Target: EboA domain-containing protein from Bacteroidota

Target sequence: MQTSEEKRGSAVFSFDVNSLRSRLADVIKRHVSADTFRWLEEKASRINGGNTQDFMMAFGAAPRKTGKQPVVLSDAEKAEILRIRPNLAITHWTIDRLSRVWLLMHLDATKQDEYVRTIETMFPTAEMSEQVALYSSLPLLAYPALWRSRCAEGIRSNIADVLESIMCDNPFPAENLDEPAWNQLVLKAIFTEKPIHRIVGLDERANQQLANTLSDYAHERWAAHRAVHPMLWRCVARFINEKIFPDIRRIALSERASEREAAALACAQSAYAPARDLLEKNTELQAIVKSGMTWNDLAKKLEKNP

Starting minibinder sequence: GFTIEELKRLVEFSQRLLPVYKELFPDFDFDDESDEDDLEDPDDRELQRFLRRMRYYKREYERAKQ

Backbone model:
């Protein structure tokens, strides 16, 4: 049975924060020494009691206490985390990143202004690994709507690891960004060559304005004799129209197999009659669709053979 | 080279992308005409190449209109 304090805190989260915090504690405990876990528990207790000074000190000190080894999860642990917080993946995290996020999850969320102020004051002086942990925490914060501006600011970062912590395996952007900021996130991920198949909600948040912008991007690159990554067309596939169809026809005739594969997948998802006709008249594109290839299969092929 | 209609479209594509890039890369100096080879950040080099192409399309379009 939850204490009054625990019940009070969980009402302002979009998920069962107490359950997730307990599951993450179990993960941390088996990645660190008993002495380190005791230190973390002592700090967490003081943070939960309102000691923001201990939060700031412990957050900074975490890597020295925990080391920086990769987090290793069992399939059962992965499934339980996903059940509690949908679309969250911590499989690419290190133990110091996880411990920093876990400590942050002990901040008292019952007083909105104090909670928000405590977290926001961390950003201006955070070094790179601290920024990664702060942005990784976004899907785990209370009052999710209040962090939209912070997420949009993070997308403007020039630090690759910070961008990846926001863009990849993170459900916050898809759940909270408006359409213009979402479209900017996707364009920046493409421009900075991030693995867009790891963007949570990429298919669900696809829209006509994004497709139009990506078509402009592709044309400007082609005029410069520059390649366009084939995964771009995943974001366009359901929004092919008269203006965009020439792009699809172009990649269907490409010398590069990966572009022809993207054309096949895009045409298969399209309701636009000329795209359907292109698929029906091209035996290679038909064979690709019949093989059962997915966009994720294409992404994995491109990682192995770019 | 490009036809007048091709140049018009390239100017339009570039003009639509420029404000998006300005929002995404606020620390980049979009008024600087430095050679991209002097820039160490790969993203900065790509932005500088984009600006150079955009200026080229604008100049060629204006010449072709005369």
């Amino acid at each position: 049975m939850q204490t009054s304090e625990e019940k009070r805190g969980s009402a302002v989260f979009s998920f069962d924060v107490n359950s997730l915090r307990s599951r993450l504690a179990d993960v941390i405990k088996r990645h660190v020494s008993a002495d380190t876990f005791r230190w973390l528990e002592e700090k967490a207790s003081r943070i939960n009691g309102g000691n923001t000074q201990d939060f700031m000190m412990a957050f900074g000190a975490a890597p020295r206490k925990t080391g920086k080894q990769p987090v290793v999860l069992s399939d059962a642990e992965k499934a339980e985390i996903l059940r509690i917080r949908p679309n969250l993946a911590i499989t690419h995290w290190t133990i110091d990143r996880l411990s920093r996020v876990w400590l942050l999850m002990h901040l008292d969320a019952t007083k909105q202004d104090e909670y928000v102020r405590t977290i926001e004051t961390m950003f201006p002086t955070a070094e790179m690994s601290e920024q990664v942990a702060l942005y990784s925490s976004l899907p785990l914060l209370a009052y999710p709507a209040l962090w939209r501006s912070r997420c949009a600011e993070g997308i403007r970062s020039n630090i690759a690891d910070v961008l990846e912590s926001i863009m990849c395996d993170n459900p916050f952007p898809a759940e909270n960004l408006d359409e213009p900021a979402w479209n900017q996130l996707v364009l920046k991920a493409i421009f900075t060559e991030k693995p867009i198949h790891r963007i949570v909600g990429l298919d669900e948040r696809a829209n006509q304005q994004l497709a139009n912008t990506l078509s402009d991007y592709a044309h400007e690159r082609w005029a410069a004799h520059r390649a366009v990554h084939p995964m771009l067309w995943r974001c366009v596939a359901r929004f092919i129209n008269e203006k965009i169809f020439p792009d699809i026809r172009r990649i269907a005739l490409s010398e590069r197999a990966s572009e022809r594969e993207a054309a096949a997948l895009a045409c298969a998802q399209s309701a636009y009659a000329p795209a359907r006709d292109l698929l029906e008249k091209n035996t290679e594109l038909q064979a690709i669709v019949k093989s059962g290839m997915t966009w994720n299969d294409l992404a994995k092929k491109l990682e192995k053979n770019p | 080279g490009f036809t007048i209609e091709e140049l018009k479209r390239l100017v339009e594509f570039s003009q639509r992308l420029l404000p998006v890039y300005k929002e995404l890369f606020p620390d980049f100096d979009f008024d600087d005409e430095s050679d991209e080879d002097d820039l160490e950040d790969p993203d900065d080099r790509e932005l500088q190449r984009f600006l150079r192409r955009m200026r080229y399309y604008k100049r060629e379009y204006e010449r072709a209109k005369q």

All structures and binding effects described here were predicted computationally, and none was measured in an experiment.

## Candidate 1: Leu47

Glutamine in place of Leu47, in the binder's second helix, was predicted to diminish binding sharply. Leucine had packed against target Phe191, whereas glutamine made no lasting contact, and neighbouring binder Glu46 also left that ring. A polar amide was probably a poor partner for the aromatic surface. The starting design remained the parent.

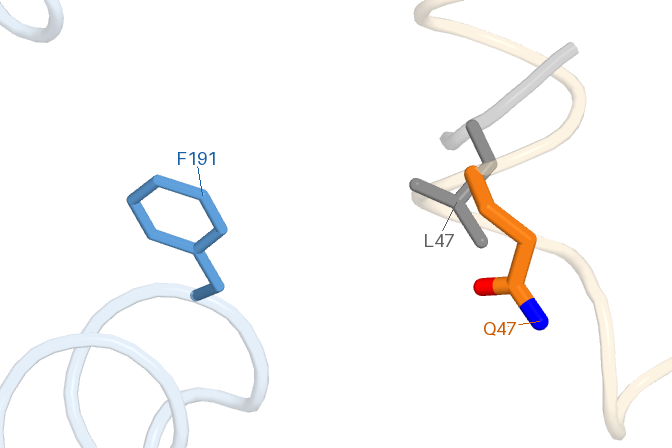
Glutamine (orange) in place of binder Leu47 (gray), with target Phe191 (blue). In every panel, a dashed line is a polar contact in that particular model; the text counts only contacts that most of the models share.

## Candidate 2: Tyr57

Glutamate in place of Tyr57, in the second helix, was predicted to diminish binding. Tyrosine had only grazed the target, while glutamate packed against target Ala224 and formed a salt bridge with Arg226. However, the binder shifted, gaining contact with target His225 but losing packing at Ala223, Leu187 and Phe191. That rearrangement may have outweighed the new charge pair.

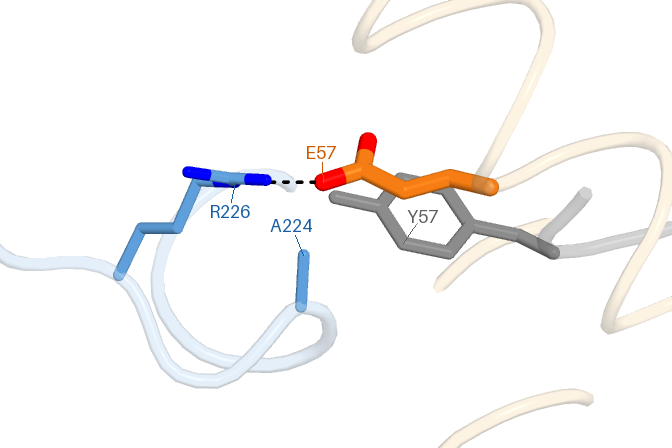
Glutamate in place of Tyr57, with the old binder overlaid on the new pose beside target Ala224 and Arg226.

## Candidate 3: Leu24

With tyrosine in place of Leu24, in the first helix, predicted binding diminished greatly. Leucine had nestled against target Gln184, Leu187 and Lys188, with a backbone hydrogen bond to the lysine. The candidate could not be placed reliably on the target, possibly because this site had no room for a large ring.

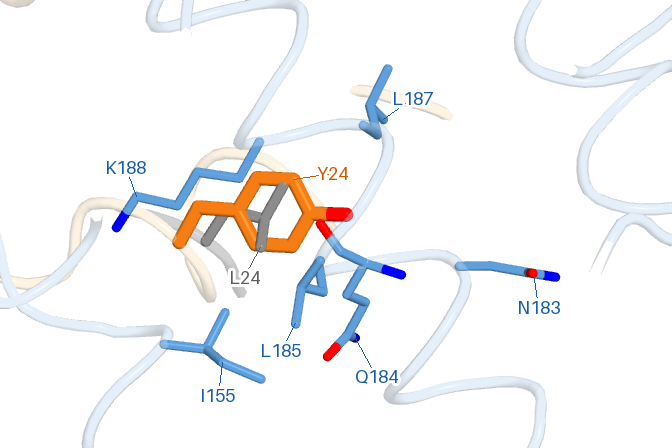
Tyrosine in place of Leu24, among target residues including Gln184, Leu187 and Lys188.

## Candidate 4: Val20 and Leu47

Alanine in place of Val20 and phenylalanine in place of Leu47, in the first and second helices respectively, were together predicted to diminish binding severely. Valine had packed against target Leu187 and leucine against target Phe191, and neither replacement held a stable contact. Alanine may have been too short and phenylalanine the wrong shape, but their effects could not be separated.

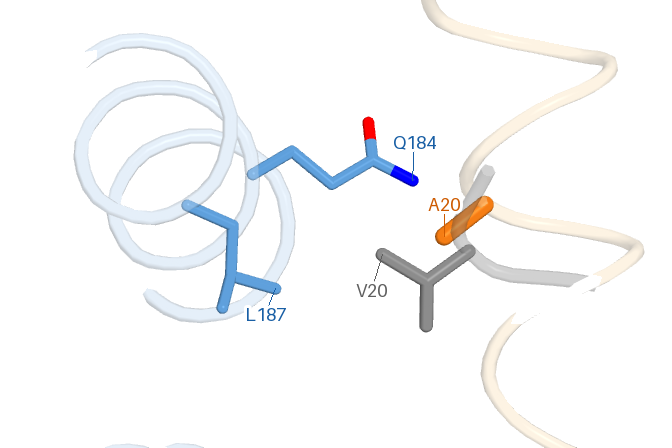
Alanine in place of Val20, with target Gln184 and Leu187.

## Candidate 5: Glu23

Arginine in place of Glu23, in the first helix, left predicted binding essentially unchanged, and the parent was kept. Glutamate had made a hydrogen bond to target Gln184 and a backbone hydrogen bond to target Arg156, while arginine only brushed those residues. Tolerance of a charge reversal suggested that these polar contacts contributed little overall.

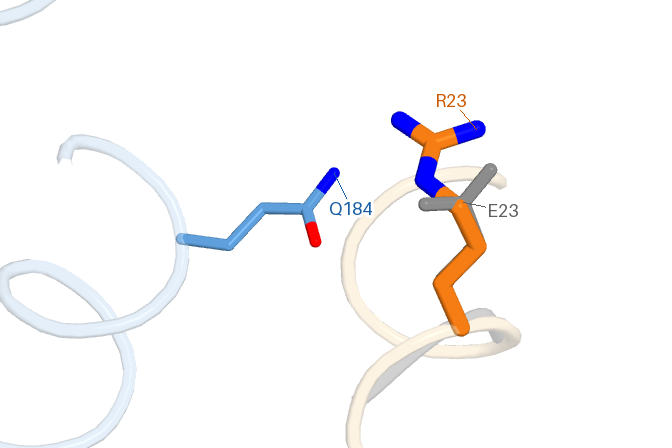
Arginine in place of Glu23, with target Gln184.

## Candidate 6: Phe25

Isoleucine in place of Phe25, in the loop between the helices, was predicted to diminish binding greatly. The phenyl ring had lain against target Lys188, Phe191 and Thr192. The candidate's pose was too uncertain to interpret, but a shorter, branched side chain plausibly could not cover the same surface.

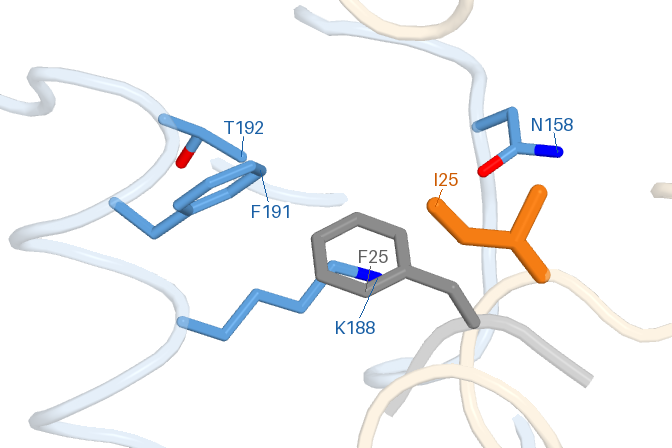
Isoleucine in place of Phe25, with target Asn158, Lys188, Phe191 and Thr192.

## Candidate 7: Leu17

Predicted binding held about level with histidine in place of Leu17, in the first helix, and the swap was not carried forward. Leucine had packed against target Asp216, Tyr217 and Glu220, whereas histidine met Thr213. Binder Val20 lost target Leu187, but binder Leu10 reached target Glu220 and binder Glu23 formed a salt bridge with target Arg156. These gains and losses may have cancelled.

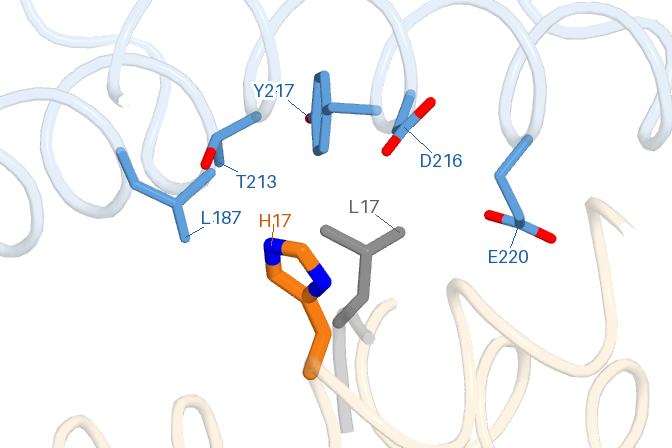
Histidine in place of Leu17, with target Leu187, Thr213, Asp216, Tyr217 and Glu220.

## Candidate 8: Arg16 and Leu24

Leucine in place of Arg16 and isoleucine in place of Leu24, both in the first helix, were predicted to diminish binding substantially. The arginine's salt bridge to target Asp216 disappeared. Isoleucine kept the contacts with target Gln184 and Lys188 but no longer packed against Leu187. The lost charge pair, the altered branching or both could have been responsible.

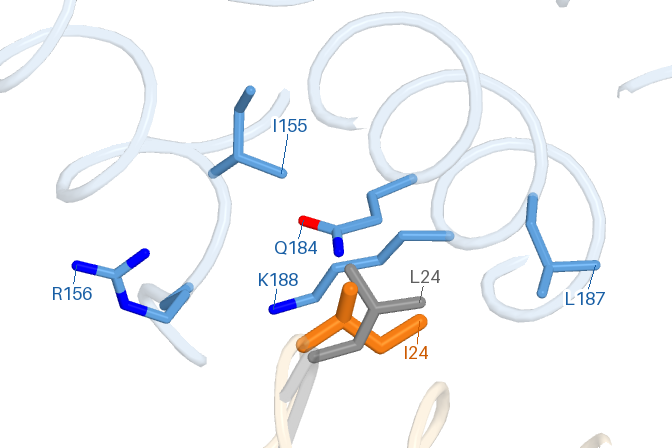
Isoleucine in place of Leu24, with target Ile155, Arg156, Gln184, Leu187 and Lys188.

## Candidate 9: Phe50

Aspartate in place of Phe50, in the second helix, sharply diminished predicted binding. The ring had rested against target Glu220, whereas aspartate merely skimmed target Phe191. Binder Arg53 also lost its salt bridge to Glu220, although binder Ser14 gained hydrogen bonding there. Removing a broad packing surface and adding negative charge near an acidic residue were both likely to be costly.

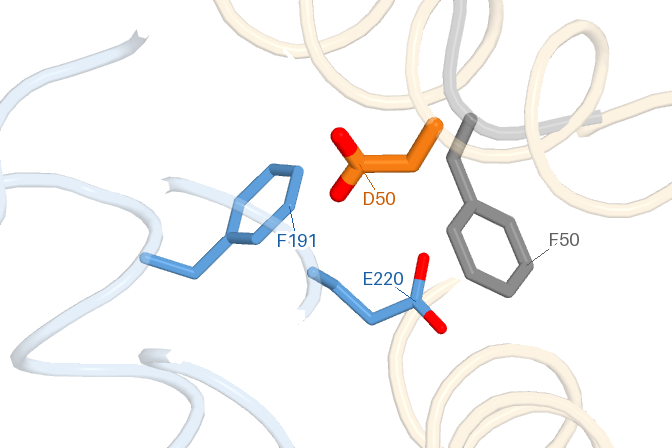
Aspartate in place of Phe50, with target Phe191 and Glu220.

## Candidate 10: Pro26

Valine in place of Pro26, in the loop, was predicted to leave binding much the same and was not adopted. Both residues packed against target Arg156, though binder Leu17 lost its contact with target Glu220. A small nonpolar side chain apparently served as well as the proline ring.

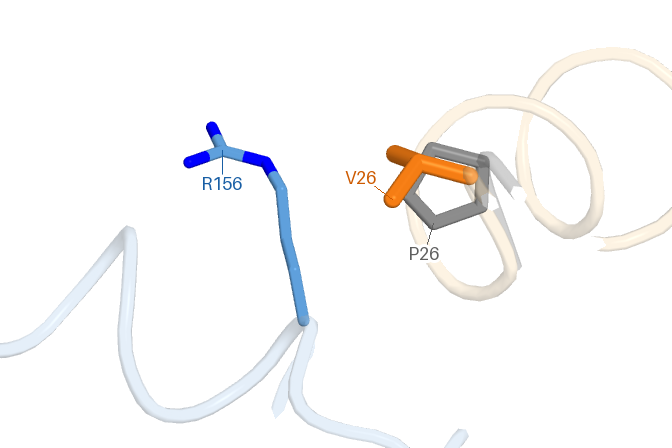
Valine in place of Pro26, with target Arg156.

## Candidate 11: Phe25

Tryptophan in place of Phe25, in the loop, was predicted to boost binding, and this candidate became the parent. Tryptophan preserved the packing against target Lys188, Phe191 and Thr192 and added a hydrogen bond to Asn158. Its indole offered both the flat face that isoleucine lacked and a donor that phenylalanine lacked, which probably explained the gain.

Nearby, binder Val20 moved from target Leu187 to Phe191, which binder Leu24 now also touched. Binder Glu46 lost its contacts with target Phe191 and Arg221.

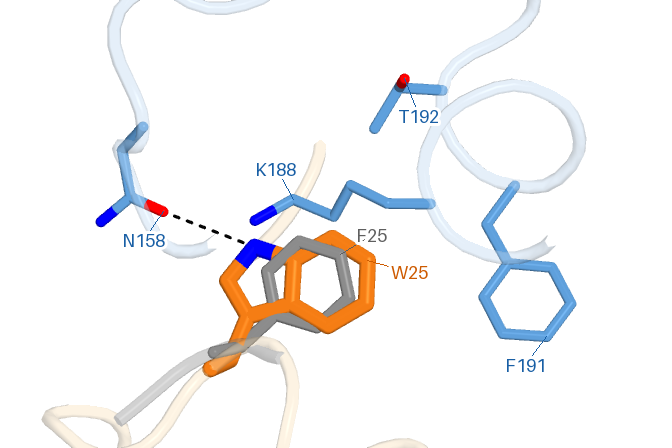
Tryptophan in place of Phe25, with target Asn158, Lys188, Phe191 and Thr192.

## Candidate 12: Tyr21

Lysine in place of Tyr21, in the first helix, was predicted to diminish binding greatly relative to the new parent. Tyrosine had packed against target Phe191, which lysine scarcely reached. Binder Tyr57 also lost the hydrogen bond and packing it made with target Glu220 in this parent. A flexible, charged chain seemed a poor substitute for contact between aromatic rings.

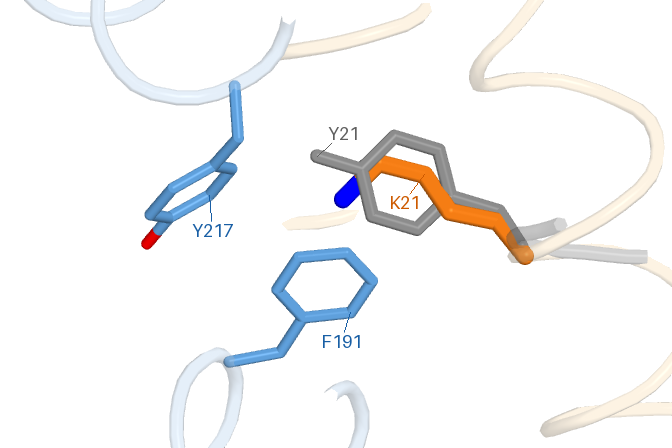
Lysine in place of Tyr21, with target Phe191 and Tyr217.

## Candidate 13: Glu46

With leucine in place of Glu46, in the second helix, binding was predicted to diminish steeply. The swap traded a salt bridge with target Arg226 for packing against Phe191. Binder Arg9 and Leu10 gained contacts, but binder Phe13 lost target His219, and binder Leu17 lost target Asp216 and Tyr217. Charge pairing appeared more valuable here than extra hydrophobic surface.

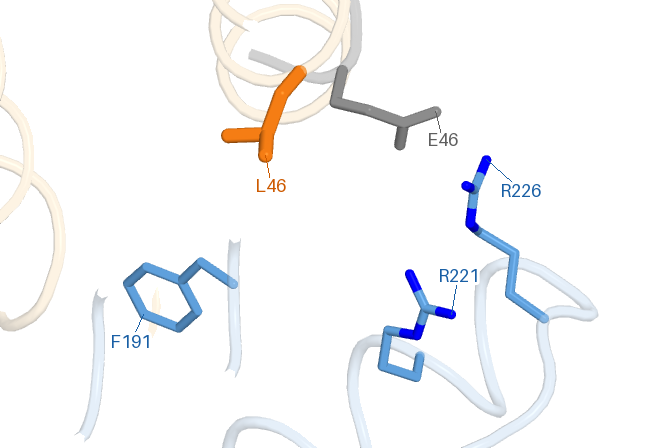
Leucine in place of Glu46, with target Phe191, Arg221 and Arg226.

## Candidate 14: Arg9 and Leu51

Leucine in place of Arg9, in the first helix, and methionine in place of Leu51, in the second, were jointly predicted to boost binding. Both swaps joined Trp25 in the parent. Neither position touched the target consistently before or after, so the contacts did not explain the gain, and neither swap could be credited alone.

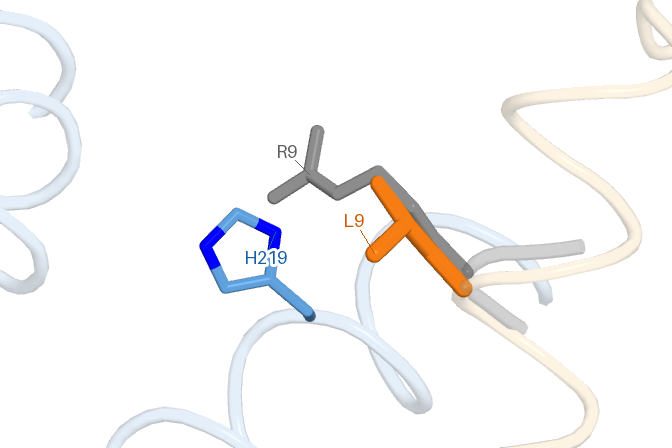
Leucine in place of Arg9, with target His219.

## Candidate 15: Pro26 and Arg49

Glutamine in place of both Pro26, in the loop, and Arg49, in the second helix, was predicted to diminish binding severely. Proline had packed against target Arg156, and arginine had sat near the like charge of target Arg226. Although removing that repulsion might have seemed helpful, no dependable pose emerged, leaving the cause and each swap's share unresolved.

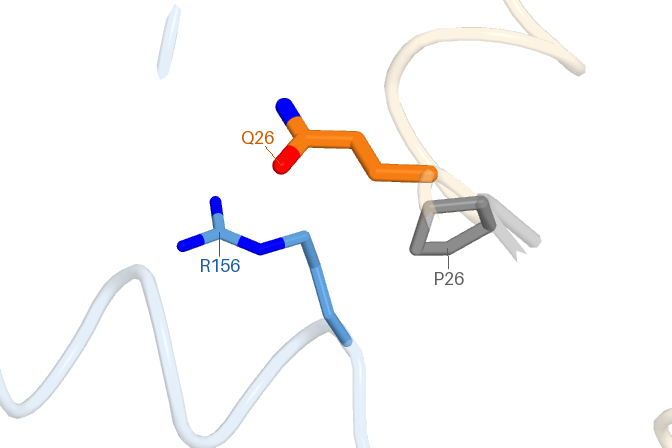
Glutamine in place of Pro26, with target Arg156.

## Candidate 16: Ser14

Tyrosine in place of Ser14, in the first helix, greatly diminished predicted binding. Serine had hardly touched target Glu220, while tyrosine packed against it and formed a hydrogen bond. Binder Tyr57 lost those same interactions, however, and binder Phe2 lost target Ala223. The new ring may have crowded out an existing partner.

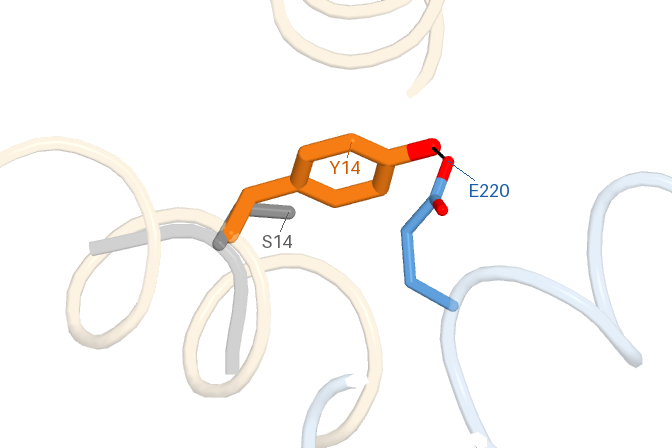
Tyrosine in place of Ser14, with target Glu220.

## Candidate 17: Phe13

Isoleucine in place of Phe13, in the first helix, was predicted to boost binding and was retained. Both side chains packed against target Asp216 and His219, so the contacts alone did not account for the improvement. The smaller aliphatic group may have fitted more comfortably against the target helix.

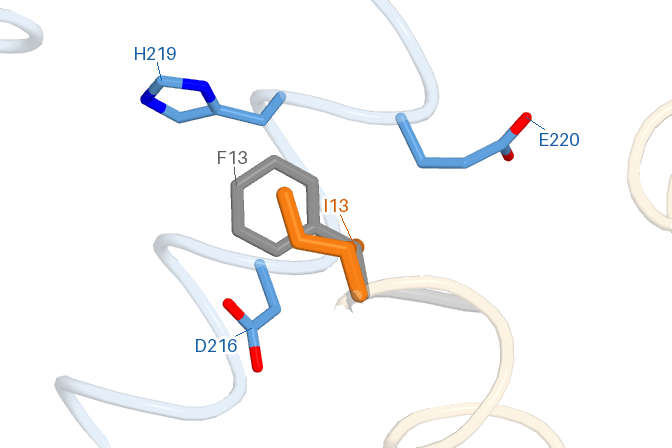
Isoleucine in place of Phe13, with target Asp216, His219 and Glu220.

## Final design

Candidate 17 ranked best overall and was predicted to bind far better than the starting design. It carried leucine in place of Arg9, isoleucine in place of Phe13, tryptophan in place of Phe25 and methionine in place of Leu51, and its interface was modelled with confidence.

Final sequence: GFTIEELKLLVEISQRLLPVYKELWPDFDFDDESDEDDLEDPDDRELQRFMRRMRYYKREYERAKQ

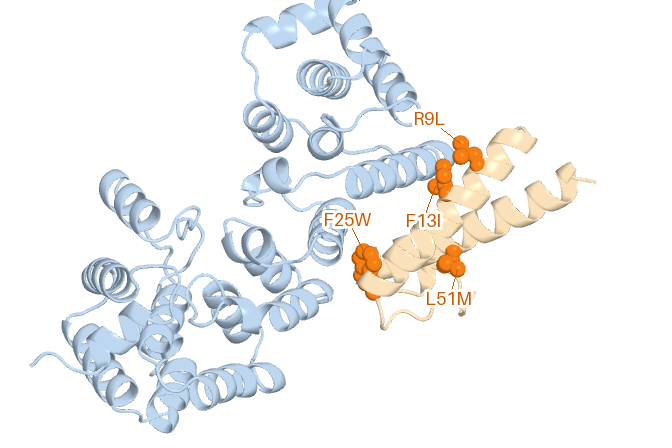
The final complex, with the target in pale blue, the binder in pale orange and side chains that differ from the start as orange spheres.

## What the predictions favored

Around target Leu187, Lys188, Phe191 and Thr192, the predictions favored closely fitted hydrophobic side chains on the binder: leucine at 24, an aromatic ring at 21 and tryptophan at 25, which also hydrogen-bonded to target Asn158. Binder Val20 packed alongside them. Keeping binder Leu47 was also favored, although it made no steady contact in the final model.

Along the target stretch from Asp216 to Arg226, they favored complementary charges supported by packing. Binder Arg16, Glu46 and Arg53 paired with target Asp216, Arg226 and Glu220, respectively, while binder Ile13, Leu17, Phe50 and Tyr57 supplied aliphatic and aromatic surface. Binder Leu9 and Met51 were favored as a pair, and positions 17, 23 and 26 tolerated histidine, arginine and valine, respectively.

The predictions argued against tyrosine at binder positions 14 and 24, a smaller branched residue at 25, polar or charged replacements at 21, 47, 50 and 57, and leucine at 46. They generally favored preserving the established packing, since a new hydrogen bond or salt bridge did not by itself ensure better predicted binding.